# Nanobody variants against a Flavobacteriales glutaredoxin family protein

The target is a glutaredoxin family protein from Flavobacteriales: MKPLIEKLLLEDATIHKVKYDKEWFYNLDDIAFYLKEDLSEVDFIHLPMLIFDEEEIVKCSTFEEIQRGRKEAK

The starting nanobody, numbered sequentially along its chain, is: EVQLVESGGGLVQPGGSLRLSCAASGFTLSYYIMSWVRQAPGKGLEWIGRIITSHNIRYNPSLESLVTISRDNSKNTLYLQMNSLRAEDTATYYCAREGPTLQGDDLDTYMDVWGQGTTVTVSS

Here is the predicted structure of the unmutated complex.
């Protein structure tokens, strides 16, 4: 698996994200594109994000959940 | 039509255990932040905890040793397991869906859908 570094995700403006209860939630489609991986095993929730100045409801997950789902997809 | 229906309340002796259920309809329960809240007679609302995913659950610290939140996605049902119940746990128990409010990159929530509640009475 390619290594994933959360600081780089936070700094990448093309990866949409929201902060809730002191945790960052990342748009899973953006992460899948960034990694070129299938993230179908990642647990997710639906949260709103601003994408091109429009509010969209998207599948998202925390860094920990993304890493857990990547490992379980093995 | 979005709906939450709690069940499983009743009379239980001190020290006993009880599992409450919250059946969701009109939406997929696992796509939303879900909470349990209770209200003792004559008191205000007390937050019990919330579930985001099966691995992301947070509890009110004062209740953490007594309660466990879980869900069964195949039944679209949320659960609250309560153990070592005391008279002060007598309350109406509600499940609620948290609706998000976005401000920039920050997200806050409010309870946008409530169930009718199920009453638990802990008494000899």
């Amino acid at each position: 698996m390619k290594p994933l570094i959360e600081k780089l995700l936070l700094e990448d403006a093309t990866i949409h994200k929201v902060k809730y209860d002191k945790e960052w939630f990342y748009n899973l489609d953006d992460i899948a594109f960034y990694l070129k991986e299938d993230l179908s095993e990642v647990d997710f929730i639906h949260l709103p994000m601003l994408i091109f100045d429009e509010e969209e409801i998207v599948k998202c997950s925390t860094f920990e959940e993304i890493q857990r789902g990547r490992k379980e997809a093995k | 039509e979005v709906q939450l229906v709690e069940s499983g309340g009743g009379l239980v002796q001190p020290g006993g255990s009880l599992r409450l259920s919250c059946a969701a309809s009109g939406f997929t329960l696992s796509y939303y932040i879900m909470s349990w809240v209770r209200q003792a007679p004559g008191k205000g609302l007390e937050w019990i905890g919330r579930i985001i995913t099966s691995h992301n659950i947070r509890y009110n610290p004062s209740l953490e040793s007594l309660v466990t939140i879980s869900r069964d996605n195949s039944k679209n049902t949320l659960y609250l397991q309560m153990n070592s119940l005391r008279a002060e746990d007598t309350a109406t128990y509600y499940c609620a869906r948290e609706g998000p409010t976005l401000q920039g990159d920050d997200l806050d929530t409010y309870m946008d859908v409530w169930g009718q509640g199920t009453t638990v009475t802990v008494s000899s």

All the structures and effects on binding described here are predicted by computer, and none has been measured.

Trial 1. The starting design is the first reference, and two mutations go into its CDR3 loop: Leu102 to Asn and Leu107 to Phe. The variant scores far below it. Leu102 normally lies against the target's Val18, Pro48, Met49, Leu50 and Glu55, and Leu107 against its Tyr20, Leu47 and Pro48. No reliable complex is predicted for the variant. A polar amide may suit this largely hydrophobic surface poorly, or the ring may be too bulky.

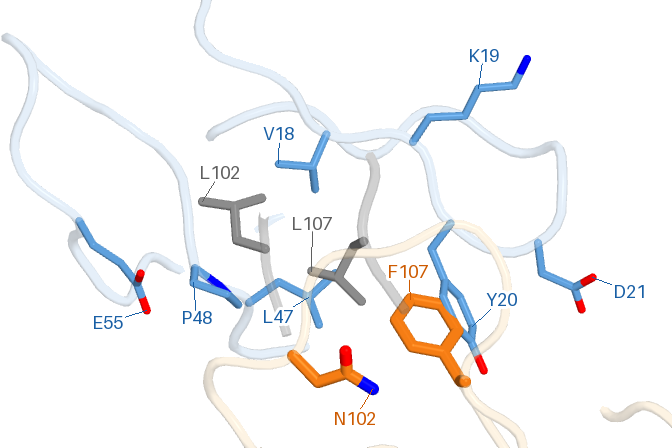
Leu102 to Asn and Leu107 to Phe, overlaid on the reference pose near target Val18, Tyr20 and Pro48, with old side chains gray, new ones orange and target residues blue. In every panel, a dashed line is a polar contact in that particular model; a bond that most other predictions lack is treated as absent in the text.

Trial 2. Leu107 to Val, on its own, scores above the reference and is carried forward. Valine keeps the backbone hydrogen bond to target Lys19 and the contacts with Tyr20 and Pro48, while trading Leu47 for Val18. Elsewhere, the binder's Leu102 leaves Val18 and its Arg50 gains a hydrogen bond to Tyr20. A shorter side chain that is still hydrophobic seems to fit this spot more comfortably.

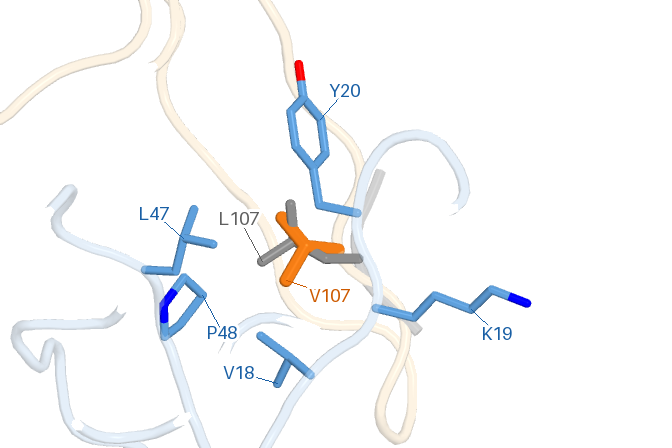
Leu107 to Val among target Val18, Lys19, Tyr20, Leu47 and Pro48.

Trial 3. With Ser30 to Phe in CDR1 and Glu98 to Phe in CDR3, the design scores far below the reference. Ser30 only grazes target Phe44 and Ile45, and Glu98 has just a light touch on target Tyr20, so little direct contact is at stake. The variant cannot be placed with confidence, perhaps because one or both positions lack room for a ring.

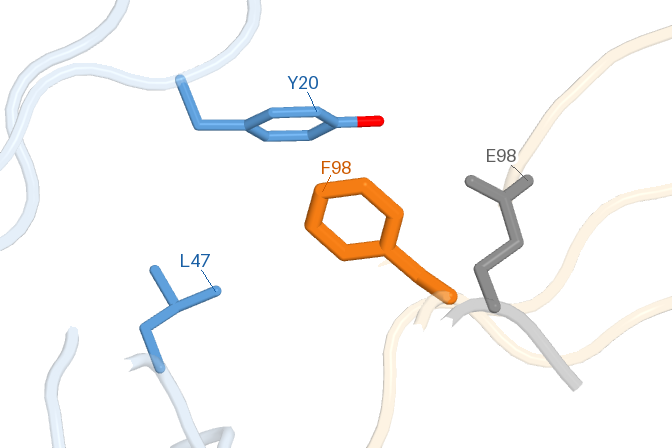
Glu98 to Phe beside target Tyr20 and Leu47.

Trial 4. Tyr31 to Phe in CDR1 comes with Asp106 to Glu in CDR3. The pair scores above the reference, and both mutations are kept. Like the tyrosine, Phe31 rests against target Phe44 and His46 and forms a backbone hydrogen bond with His46. Binder residue 106 only brushes target Lys19 as either acid. The contacts do not explain the gain.

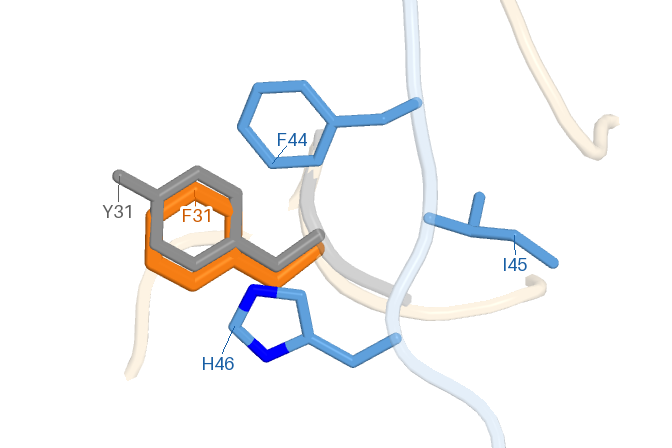
Tyr31 to Phe next to target Phe44, Ile45 and His46.

Trial 5. Changing Asp105 to Val and Val107 to Asp in CDR3 gives a variant that scores far below the reference. Both original residues hydrogen bond to the backbone of target Lys19, and Asp105 also touches target Trp24. There is no dependable model of the new complex. A likely problem is the cost of burying a carboxylate where Val107 meets the target's Val18, Tyr20 and Pro48, although the trial does not separate the mutations.

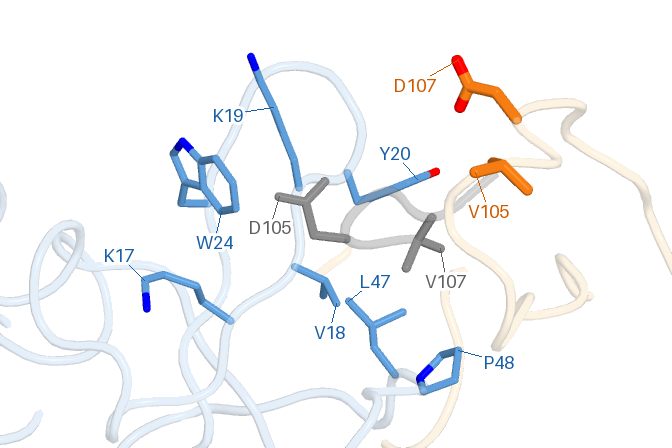
Asp105 to Val and Val107 to Asp, overlaid on the reference pose near target Val18, Lys19, Tyr20, Trp24 and Pro48.

Trial 6. Phe31 to Tyr scores about level with the reference, so Phe31 stays. Either ring lies against target Phe44 and His46 with the same backbone hydrogen bond, and the hydroxyl appears to matter little. This points to Asp106 to Glu as the likelier source of the gain in trial 4.

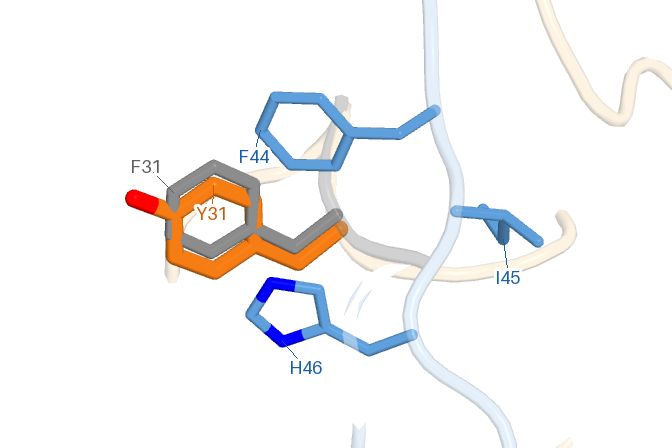
Phe31 to Tyr alongside target Phe44, Ile45 and His46.

Trial 7. Phe31 to Leu, together with His55 to Ile in CDR2, scores below the reference. Leu31 retains the contacts with target Phe44 and His46, while Ile55 keeps target Arg68 and adds Glu65. No lost partner accounts for the drop. A flat ring may match the target's two rings better than leucine does, but Ile55 could equally be responsible.

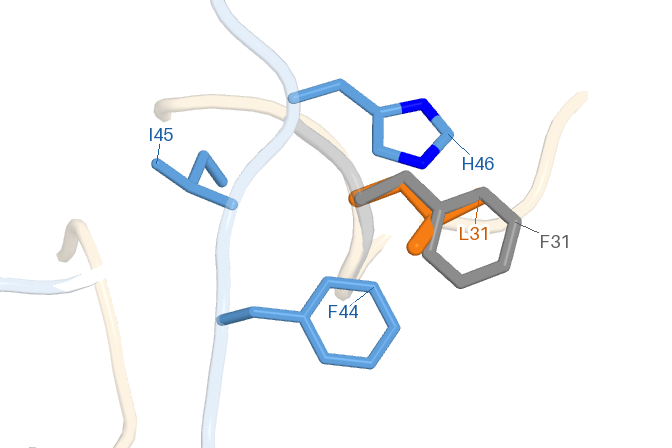
Phe31 to Leu with target Phe44, Ile45 and His46.

Trial 8. This trial combines Thr53 to Ile in CDR2 with Thr109 to Ser in CDR3, and it scores below the reference. Thr53 touches target Asp43 and Phe44 and hydrogen bonds to Glu65. Isoleucine loses that bond but also reaches the target's Phe25, Ile45 and Ser61, while Ser109 stays against target Tyr20 and adds a hydrogen bond to it. However, the salt bridges from binder Arg50 to target Asp21 and from framework Arg71 to target Asp43 disappear, which may outweigh the added packing.

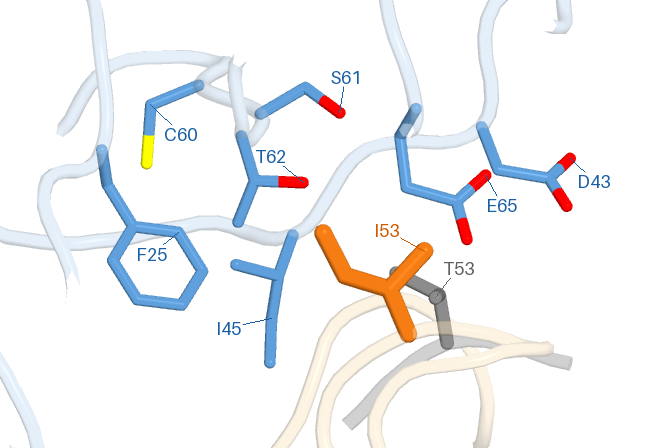
Thr53 to Ile amid target Phe25, Asp43, Ile45, Ser61 and Glu65.

Trial 9. A single mutation, Thr53 to Asn, scores below the reference. Asparagine still touches target Asp43 and Glu65, but loses the hydrogen bond to Glu65 and the contact with Phe44. A new hydrogen bond from binder His55 to target Arg68 does not make up for the change. The amide seems to give up threonine's polar interaction without offering hydrophobic packing in return.

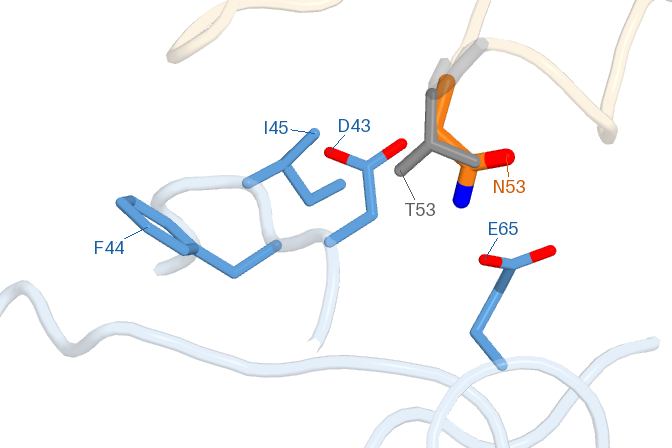
Thr53 to Asn near target Asp43, Phe44, Ile45 and Glu65.

Trial 10. When CDR3 takes Leu102 to Thr and Gly104 to Val, the design scores far below the reference. Leu102 spans target Pro48, Met49, Leu50 and Glu55, while Gly104 only skims Leu50. The variant's binding arrangement is too uncertain to read. Threonine may be too short and polar to cover the patch, or the loop may need the backbone freedom of glycine.

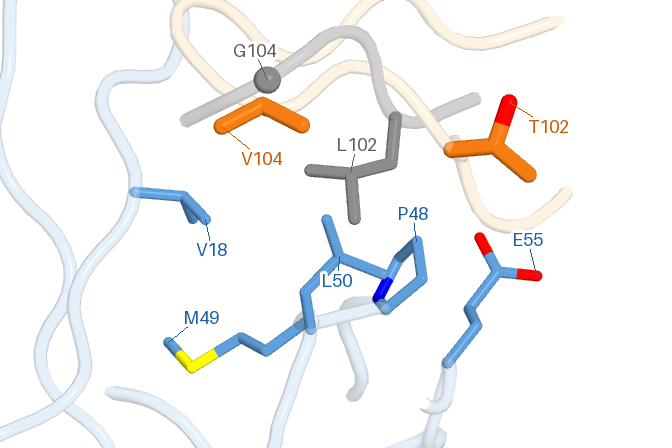
Leu102 to Thr and Gly104 to Val by target Pro48, Met49, Leu50 and Glu55.

Trial 11. His55 to Ala plus Leu102 to Asn scores far below the reference. The mutations remove the ring that lies against target Arg68 and the leucine that covers the patch around target Pro48, and no trustworthy pose emerges. All three variants with a polar residue at binder position 102 fall a long way. That suggests a need for a hydrophobic side chain, though each carries a second mutation.

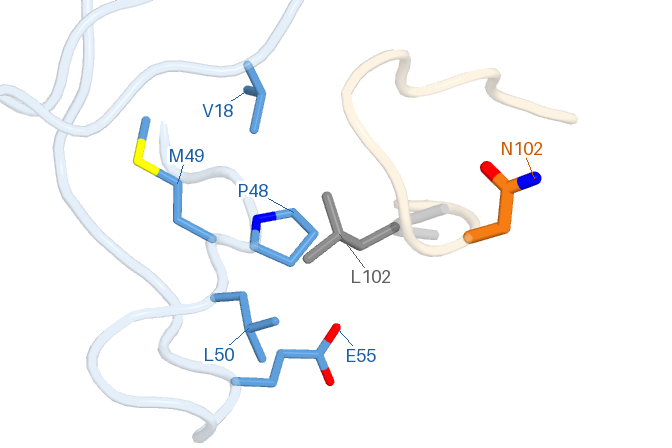
Leu102 to Asn facing target Val18, Pro48, Met49, Leu50 and Glu55.

Trial 12. The mutations are Asp105 to Asn and Thr109 to Pro, both in CDR3, and the result scores far below the reference. Asn105 keeps the backbone bond to target Lys19 but loses Trp24, and Pro109 touches target Asp21 as well as Tyr20. Contacts around Tyr20 are reshuffled: the binder's Arg50 loses its hydrogen bond and Ile52 its packing, while Glu98 and Pro100 take up those roles. Proline's rigid backbone may distort the loop, though it is not tested alone.

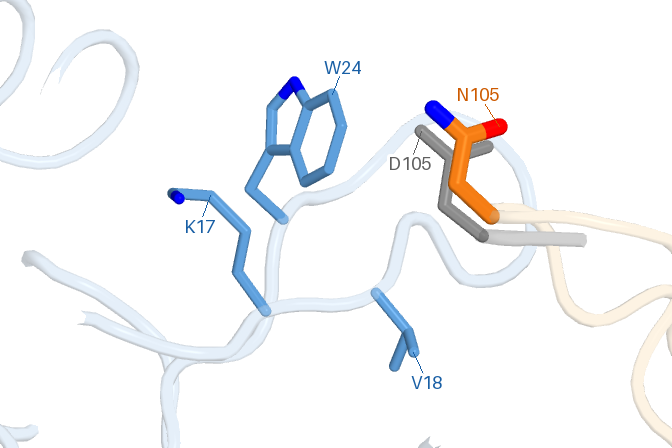
Asp105 to Asn beside target Lys17, Val18 and Trp24.

Trial 13. Pro100 to Met in CDR3 scores below the reference. Proline sits against target Pro48, and methionine extends to His46 and Leu47 as well. Meanwhile, target Asp43 loses its salt bridge with binder Arg71 and a backbone hydrogen bond with Ser54, although it gains a bond from His55. Those losses, or a more flexible loop, may cost more than the wider contact returns.

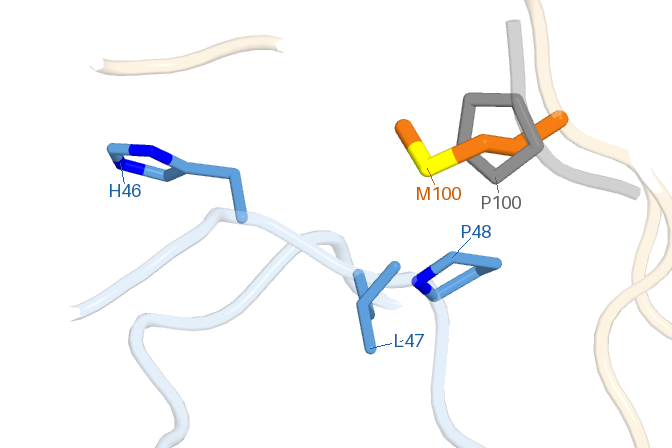
Pro100 to Met along target His46, Leu47 and Pro48.

Trial 14. Carrying Arg50 to Tyr and Thr53 to Lys in CDR2, this variant scores far below the reference. Arg50 forms a hydrogen bond with target Tyr20 and a salt bridge with Asp21, and tyrosine cannot supply that charge. Lysine puts a long, charged chain where Thr53 meets target Phe44 and the acids Asp43 and Glu65. Either could be at fault, and the prediction offers no firm pose to decide between them.

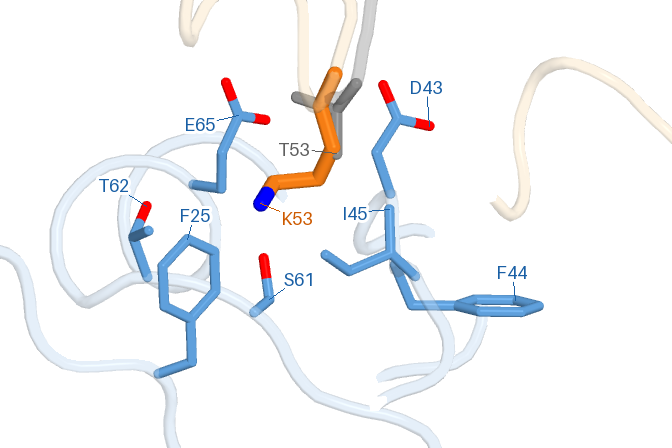
Thr53 to Lys among target Phe25, Asp43, Phe44, Ile45 and Glu65.

Trial 15. Asp105 to Phe scores roughly even with the reference, which keeps its aspartate. The contact with target Trp24 is lost, while the backbone hydrogen bond to Lys19 survives. Tolerance of so different a side chain suggests that this position works mainly through its backbone, and makes Pro109 the stronger suspect in trial 12.

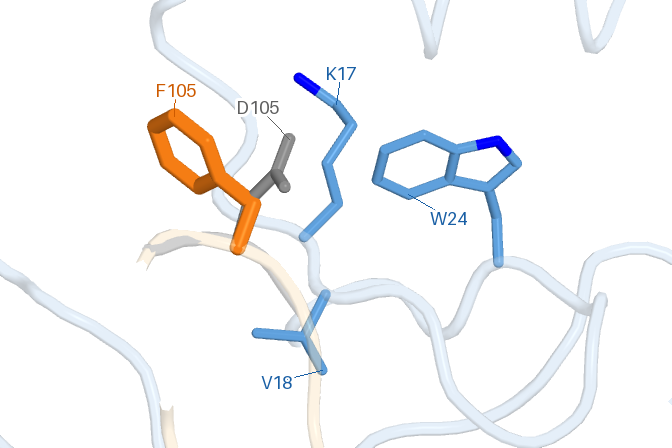
Asp105 to Phe near target Lys17, Val18 and Trp24.

Trial 16. Thr53 to Leu and His55 to Arg go into CDR2 together. The variant scores above the reference and replaces it. Leu53 gives up the hydrogen bond to target Glu65 but nestles against Asp43, Phe44, Ile45 and Glu65. Arg55 stays against target Arg68, despite their like charges. Binder Ser54 gains a hydrogen bond to target Asp43, and target Asp21 loses its salt bridge with Arg50 while picking up packing from Ile52 and Arg58. Leucine's shape may suit the site, but neither mutation can be credited alone.

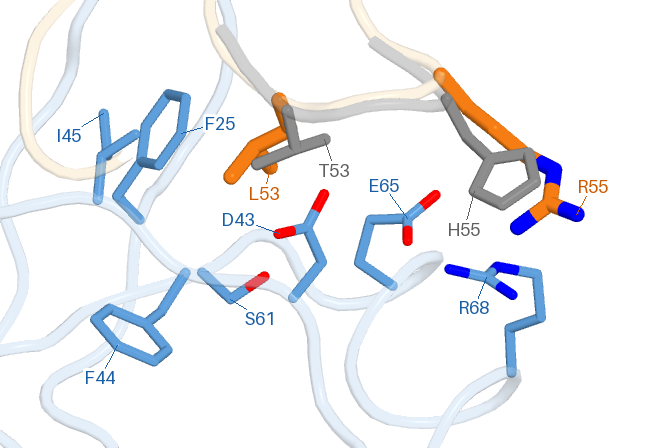
Thr53 to Leu and His55 to Arg with target Asp43, Phe44, Ile45, Glu65 and Arg68.

The design from trial 16 is the best of the series. It carries Tyr31 to Phe, Thr53 to Leu, His55 to Arg, Asp106 to Glu and Leu107 to Val, scores far above the start and has a confidently predicted interface.

Its sequence is: EVQLVESGGGLVQPGGSLRLSCAASGFTLSFYIMSWVRQAPGKGLEWIGRIILSRNIRYNPSLESLVTISRDNSKNTLYLQMNSLRAEDTATYYCAREGPTLQGDEVDTYMDVWGQGTTVTVSS

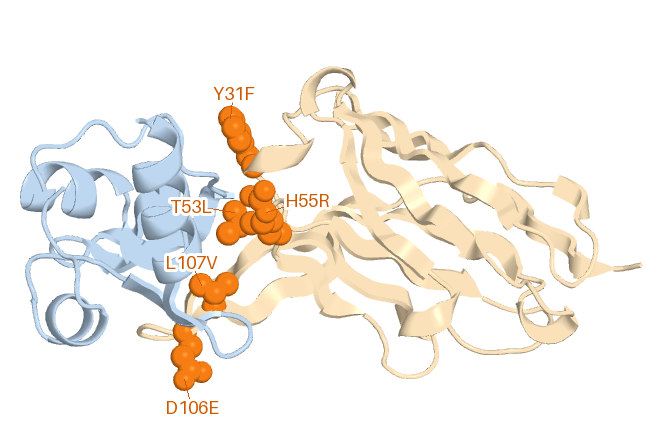
The whole final complex, with the target pale blue, the binder pale orange and the side chains that differ from the start as orange spheres.

The predictions favor a CDR3 that covers the hydrophobic surface around target Pro48, with leucine at binder position 102 and a compact valine at 107. Binder residues 105 and 107 pair with the backbone of target Lys19, and 105 accepts either Asp or Phe. Glu appears preferable to Asp at 106, for reasons the contacts do not show. In CDR1, either Phe or Tyr at 31 suits target Phe44 and His46.

In CDR2, the favored combination is Leu53 with Arg55, whereas Asn at 53 is disfavored. Around that pair, the best model meets the target's acids with polar and basic side chains: binder Ser54 and framework Arg71 at Asp43, Asn56 at Glu23, and Arg58 at Asp21 and Glu23. Target Tyr20 is surrounded by the binder's Ile33, Arg50, Ile52, Val107 and Thr109.

The predictions argue against replacing Pro100 with Met. On the weaker evidence of paired mutations, they also argue against polar residues at 102, a charge or large ring at 107, proline at 109, Phe at both 30 and 98, and Tyr50 with Lys53. Touching more of this target is not enough to improve predicted binding, so each new side chain is best judged along with the interactions it displaces.